Researcher: The target is a periplasmic heavy metal sensor from Flavobacteriaceae.

Target sequence: MRIKGSTILLLGLLFAQVNFAQMADCTLGLGGKDTEVIIKVFHLNEEQKSQLDMWVAEYQLSSRLIQEEVDQLLESHPQKTPEDLEKLAVKYNTLKTKLFNISRAYDQELIALFDQRQYEVYLELCNEVNRKPMSKSANEH

Starting minibinder: MVEFEDLSEELQERKKEILENFKKELKNGFFGGIKYLEMLNKVKSKESFMEFLKEEYDLEVDEDEEDDFYVVFMRRFLRLQ

The predicted pose of the binder on its target:
Amino acid sequence: MRIKGSTILLLGLLFAQVNFAQMADCTLGLGGKDTEVIIKVFHLNEEQKSQLDMWVAEYQLSSRLIQEEVDQLLESHPQKTPEDLEKLAVKYNTLKTKLFNISRAYDQELIALFDQRQYEVYLELCNEVNRKPMSKSANEH
Amino acid sequence: MVEFEDLSEELQERKKEILENFKKELKNGFFGGIKYLEMLNKVKSKESFMEFLKEEYDLEVDEDEEDDFYVVFMRRFLRLQ
């Protein structure tokens, strides 16, 4: 009967491990509706604003076809049964994740441009919302 | 096709509560995109949605209402972003 006791303990440990690393990255959502908020909150100077405007335009170009695919998916995919919505949700999640990853890459570029005071504001924001700050230097995960 | 009005009155009210709370979360600062993805991962299957309801809202949906509630909720949720 030692096997049953060990199995229960191992399963308990696995659940505990899954719960440890739940903090998501502190993303800003570059390319979305928040461009003016980013400028205001971080007090971007003119050179930073110009670079941000260029990245927003690049995001819009890079994301356009994906966004059109999202719209088409929601318009044409069956939505009558739970199975319909489960299949739709998987496809939708894939597309939304692609959009998120494009935006996150630009967030990293913007954060790399922050001066010390701007980055301190960013760290305070991330702490307030319980998100993991991205570093100013591109680091591997 | 099942509609919102086909749900029990309790589930109609709980759907409104859940979606309004989530809309408020989406409007809090920059984090709408990641919060939407986090919620989508919780609700992308009927089973995970029922677990979410139990854990976050202390709501256990009767087995004969699960399908209708999931369909009605998901059709609105997917259009929030």

Modeller: All structures and outcomes here are computed predictions, and none has been checked by experiment.

Researcher: What does F30E+M74Y do to the starting binder?

Modeller: Binder F30, in a loop, nestles among target L28, D34, V37, I38, F42 and L125, while M74 in helix 4 rests on target L85. The modelled interaction gets much weaker. E30 only grazes target D34, Y74 reaches L85 and A89, and binder F31 shifts toward the vacated patch. Putting a charge in that greasy site is the likely cost.

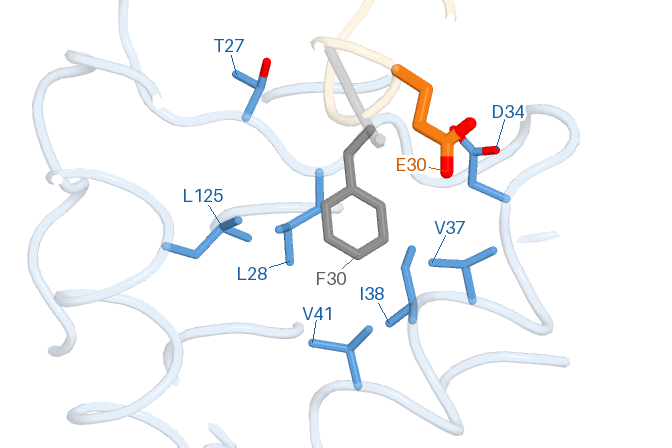
F30E near target L28, V37, I38 and L125, with the old side chain gray, the new one orange and target residues blue. Throughout, dashed lines are the polar contacts of just the one model drawn; the text follows the consensus of the predictions, so the two can differ.

Researcher: What about L40E+Y70S?

Modeller: Binder L40 in helix 2 lies against target Y92 and N93, and Y70 in helix 4 covers target P82 and E86. This pair is far inferior by the score. No reliable placement emerges, so new contacts cannot be read. Losing nonpolar surface on both helices may be responsible.

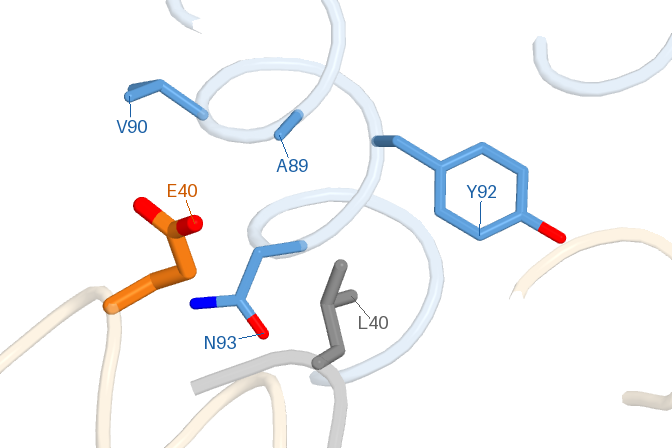
L40E near target Y92 and N93, with the variant laid onto the earlier pose.

Researcher: How does F31L+K35F fare?

Modeller: The binder's loop residue F31 spans target C26, T27, L125, V129 and R131, and K35 in helix 2 brushes R131. The predicted interaction weakens. L31 retains only V129 and R131, and F35 finds no lasting partner. Leucine's shorter reach could matter, as could trading a charge for an unused aromatic ring.

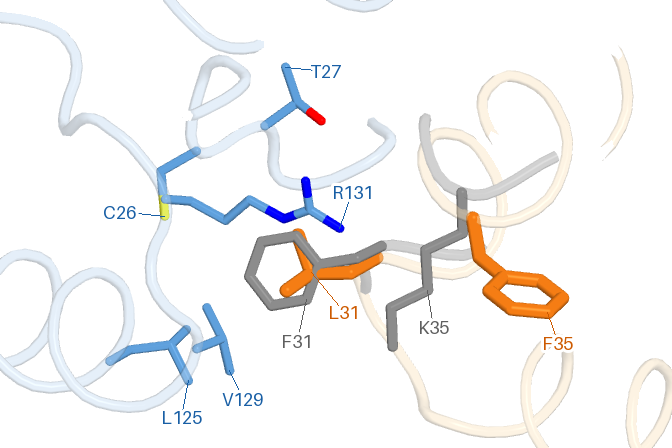
F31L+K35F with target C26, T27, L125, V129 and R131.

Researcher: And F31Y+R79Q?

Modeller: Binder F31 has those same contacts, and R79 in helix 4 hydrogen-bonds to target Q79 and the backbone of target L74. The score is essentially unchanged, so the starting binder remains the working design. Y31 just skims target T27, and the new glutamine makes no consistent contact. The contacts don't explain why so much loss costs so little.

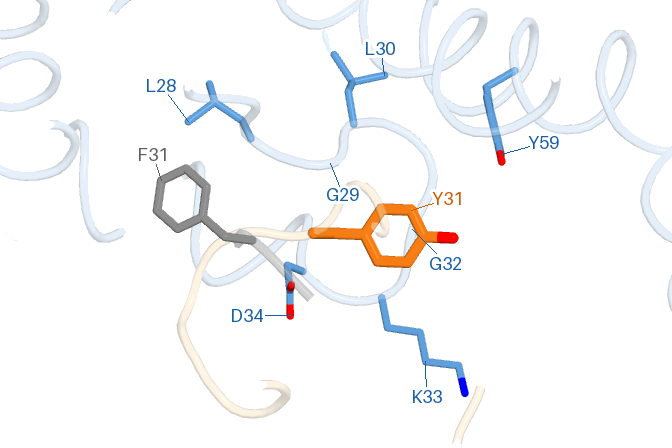
F31Y near target L28, D34 and Y59, with the old binder laid onto the new pose.

Researcher: What happens with E38W+R79V?

Modeller: Binder E38 in helix 2 forms a salt bridge with target R131, and binder R79 makes the hydrogen bonds just described. The modelled interaction becomes far weaker, and the binder's position is uncertain. Since R79Q was tolerated in its pair, suspicion falls on losing the salt bridge, though valine also suits a helix poorly.

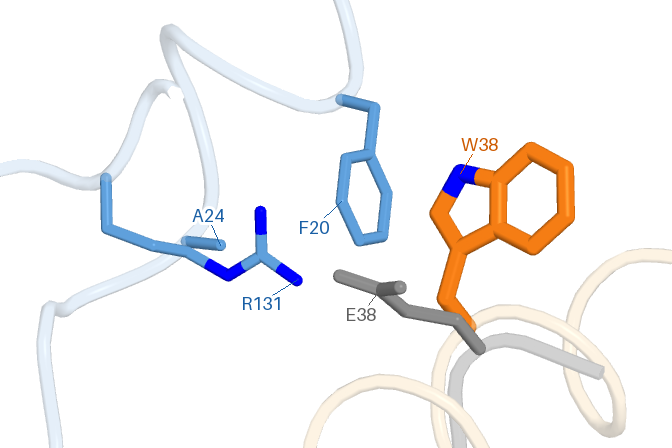
E38W with target F20, A24 and R131.

Researcher: Where does K27E+N41D lead?

Modeller: Binder K27 in helix 1 has no regular target contact, and N41 in helix 2 lightly touches target N93. The variant is superior by the score and becomes the working design. Neither new residue holds the target steadily, though binder S45 now meets target E86. Added negative charge might suit the target's nearby lysines, but direct contacts offer little explanation.

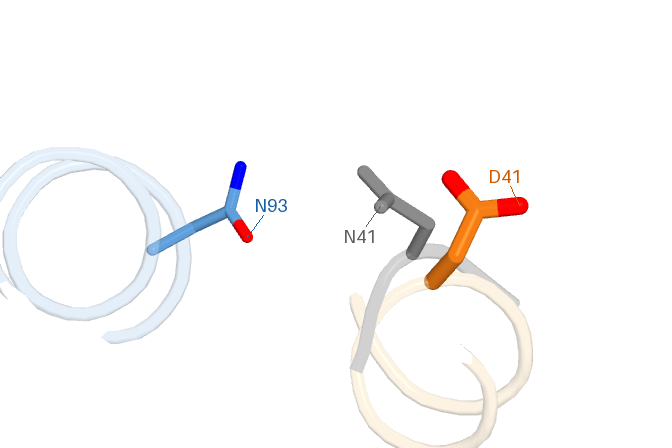
N41D beside target N93.

Researcher: On that background, what does G33F+L40T do?

Modeller: Both sit in the binder's helix 2, where G33 grazes target F100 and L40 leans on target N93. Predicted binding gets much weaker. F33 gains contact with target L99 and F100, while T40 nearly loses N93. Short, branched threonine may replace leucine poorly, or the rigid ring may fit awkwardly.

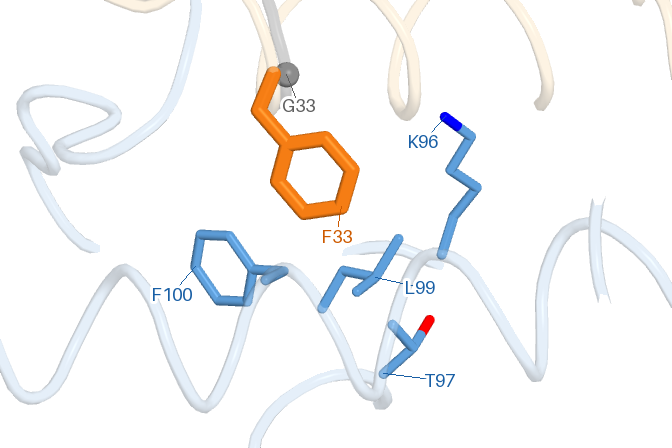
G33F with target K96, T97, L99 and F100.

Researcher: How about G29R+L37E?

Modeller: Binder G29, in the loop, is in faint contact with target D34, and L37 in helix 2 presses against target K96 and F100. By the score, the result is far inferior. R29 gains no real hold on D34, while E37 loses K96 and scarcely reaches F100. Glutamate probably cannot replace leucine's fit against the ring and the lysine's hydrocarbon stem.

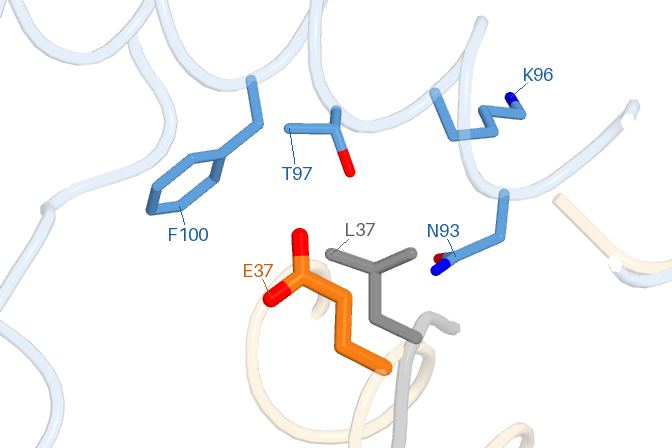
L37E with target N93, K96, T97 and F100.

Researcher: What comes of F30N+L78K?

Modeller: Binder F30 fills the patch around target L28, V37, I38, V41, F42 and L125. Binder L78 in helix 4 sits against target L74, L88 and Y92, and its backbone hydrogen-bonds to Y92. The modelled interaction weakens sharply, leaving no trustworthy pose. Both changes put polar groups into hydrophobic sites, so either could be to blame.

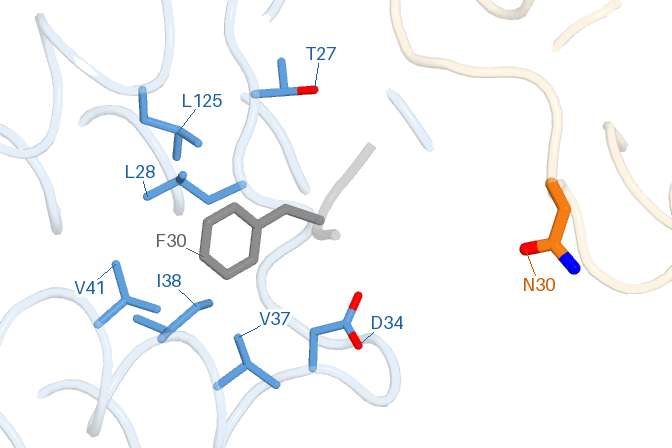
F30N near target L28, V37, I38 and L125, with the variant laid onto the earlier pose.

Researcher: And L40N+Y70A?

Modeller: Binder L40 touches target N93, and Y70 covers target P82 and E86. This scores far below the working design, again without a dependable placement. As with L40E+Y70S, a polar residue at 40 accompanies a small one at 70, which suggests that at least one of the original side chains is important.

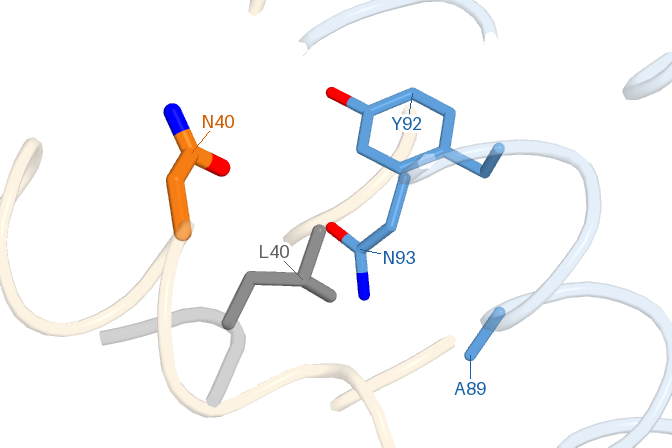
L40N with target A89, Y92 and N93.

Researcher: What is the effect of L37H+S45A?

Modeller: Binder L37 rests on target K96 and F100, and the loop residue S45 meets target E86. The computed interaction is much weaker. H37 hydrogen-bonds to target N93 instead, and A45 hardly reaches E86. Together with L37E, this suggests that polar side chains are poor substitutes for leucine here, although neither was tried alone.

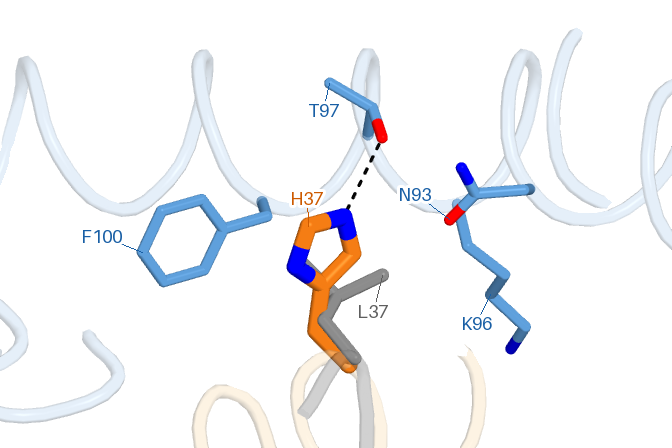
L37H with target N93, K96, T97 and F100.

Researcher: What does M1N+R75L give?

Modeller: Binder M1, at the chain's start, touches target K80, and R75 in helix 4 lies along target Q79. The pair is inferior by the score. N1 lets go of K80, while L75 still contacts Q79. The lost methionine contact may matter, or the charge may, since the target has acidic residues in that region.

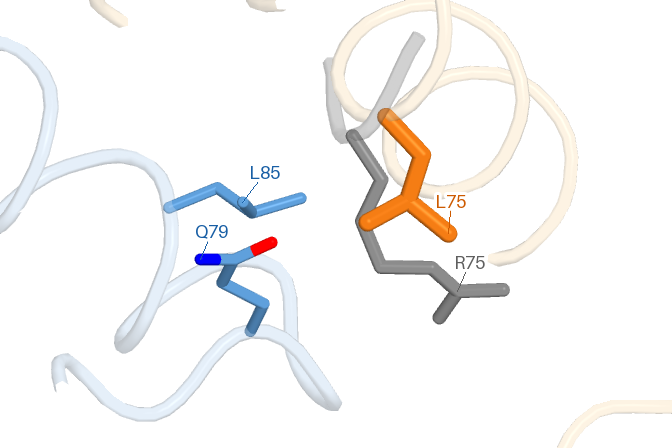
R75L with target Q79 and L85.

Researcher: How does V71D+R79F turn out?

Modeller: Binder V71 in helix 4 tucks against target K80, T81, P82 and L85, and binder R79 hydrogen-bonds to target L74 and Q79. The modelled interaction gets far weaker, and the pose is unresolved. Burying aspartate against proline and leucine is a plausible cause, though F79 may contribute.

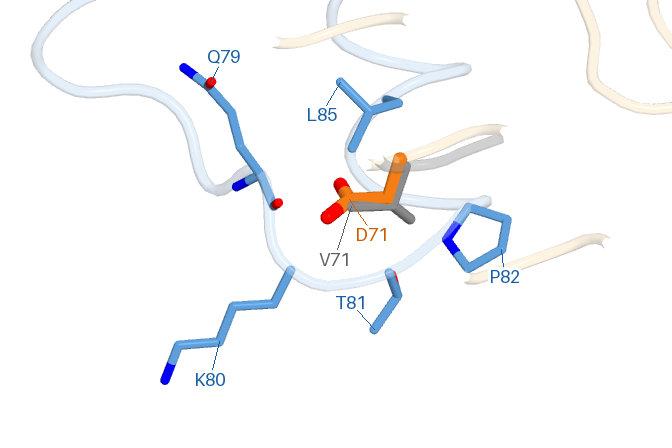
V71D near target K80, T81, P82 and L85, with the variant laid onto the earlier pose.

Researcher: What about F31Q+G33M?

Modeller: Binder F31 now contacts target C26, T27, L125 and V129, and G33 only brushes target F100. The modelled interaction gets stronger, and both changes enter the working design. Q31 keeps V129 and hydrogen-bonds to target R131 and the T27 backbone. M33 lies against target F100 and S103, and binder L37 adds target T97. Glutamine seems to suit this partly polar edge, and flexible methionine may fill space that glycine left empty, but their shares cannot be separated.

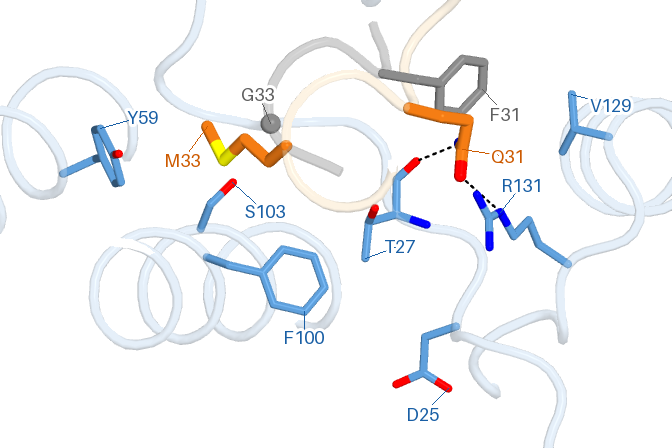
F31Q+G33M with target T27, F100, S103, V129 and R131.

Researcher: What does K24E+V71I do from there?

Modeller: Binder K24 in helix 1 makes no sustained target contact, and V71 sits against target K80, T81, P82 and L85. The score holds about level, so neither change is kept. E24 has no steady partner either, and I71 keeps those contacts except K80. The site appears to tolerate a slightly larger nonpolar side chain.

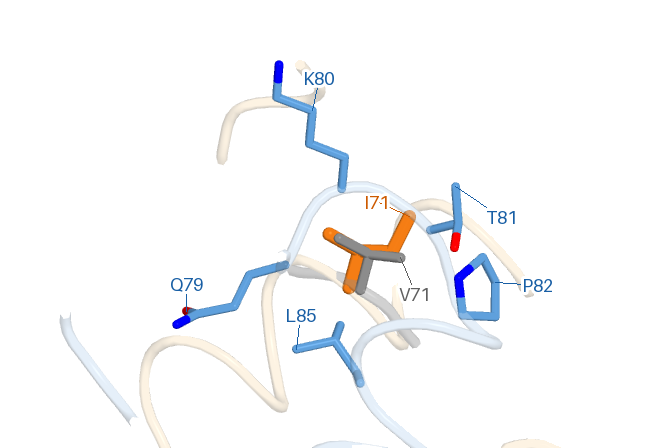
V71I with target K80, T81, P82 and L85.

Researcher: And K24E+I34A?

Modeller: Binder K24 still has no stable partner, while I34 in helix 2 touches target A24, F100 and R131. This variant is superior by the score and becomes the working design. E24 stays free, and A34 keeps only F100. Binder E27 gains a backbone hydrogen bond with target K33, while binder Q31 trades its hydrogen bond to R131 for simple contact. K24E brought no gain alongside V71I, so the smaller alanine may be letting the neighbouring loop settle, though it was not tested alone.

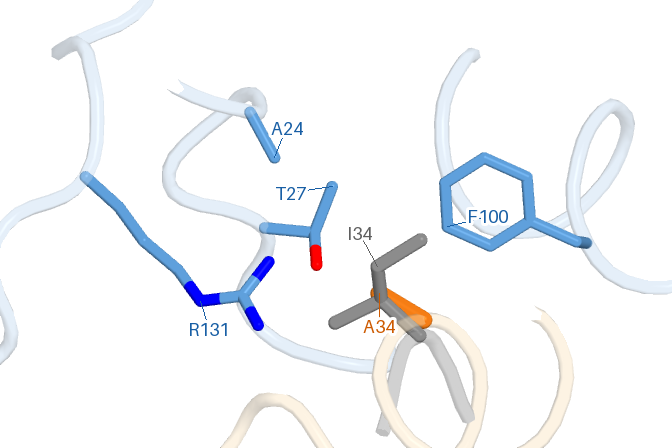
I34A with target A24, T27, F100 and R131.

Researcher: Which design is best overall?

Modeller: The one carrying K24E+K27E+F31Q+G33M+I34A+N41D. It is far superior to the start by the score, and its interface is predicted with confidence.

Final sequence: MVEFEDLSEELQERKKEILENFKEELENGFQGMAKYLEMLDKVKSKESFMEFLKEEYDLEVDEDEEDDFYVVFMRRFLRLQ

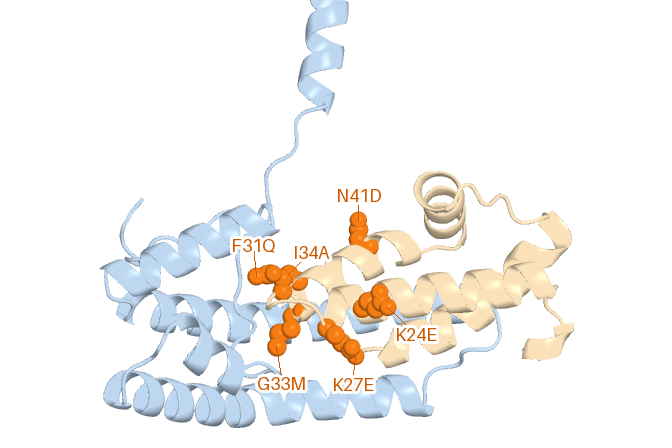
The whole final complex, with the target pale blue, the binder pale orange and side chains that differ from the start as orange spheres.

Researcher: What does this target want from a binder?

Modeller: The predictions favor hydrophobic anchors, with the caution that every change came in a pair. In the loop, they favor aromatic F30 in the patch formed by target L28, V37, I38, V41, F42 and L125. In helix 2, binder L37 covers target K96, T97 and F100, and L40 joins Y36 at target Y92. In helix 4, binder Y70 and valine or isoleucine at 71 cover target P82, while L78 meets target L74, L88 and Y92.

Around these anchors, the favored binder has glutamine at 31 for the target's T27 backbone, methionine at 33 and alanine at 34 against target F100, and E38 paired with target R131. Acidic residues at binder 24, 27 and 41 accompany gains without steady side-chain contacts, while the hydrogen bonds of binder R79 look dispensable.

The predictions argue against polar or charged replacements at binder 30, 37, 40, 71 and 78, shrinking Y70, and giving up the E38 salt bridge. A new contact elsewhere did not make up for disturbing those anchors.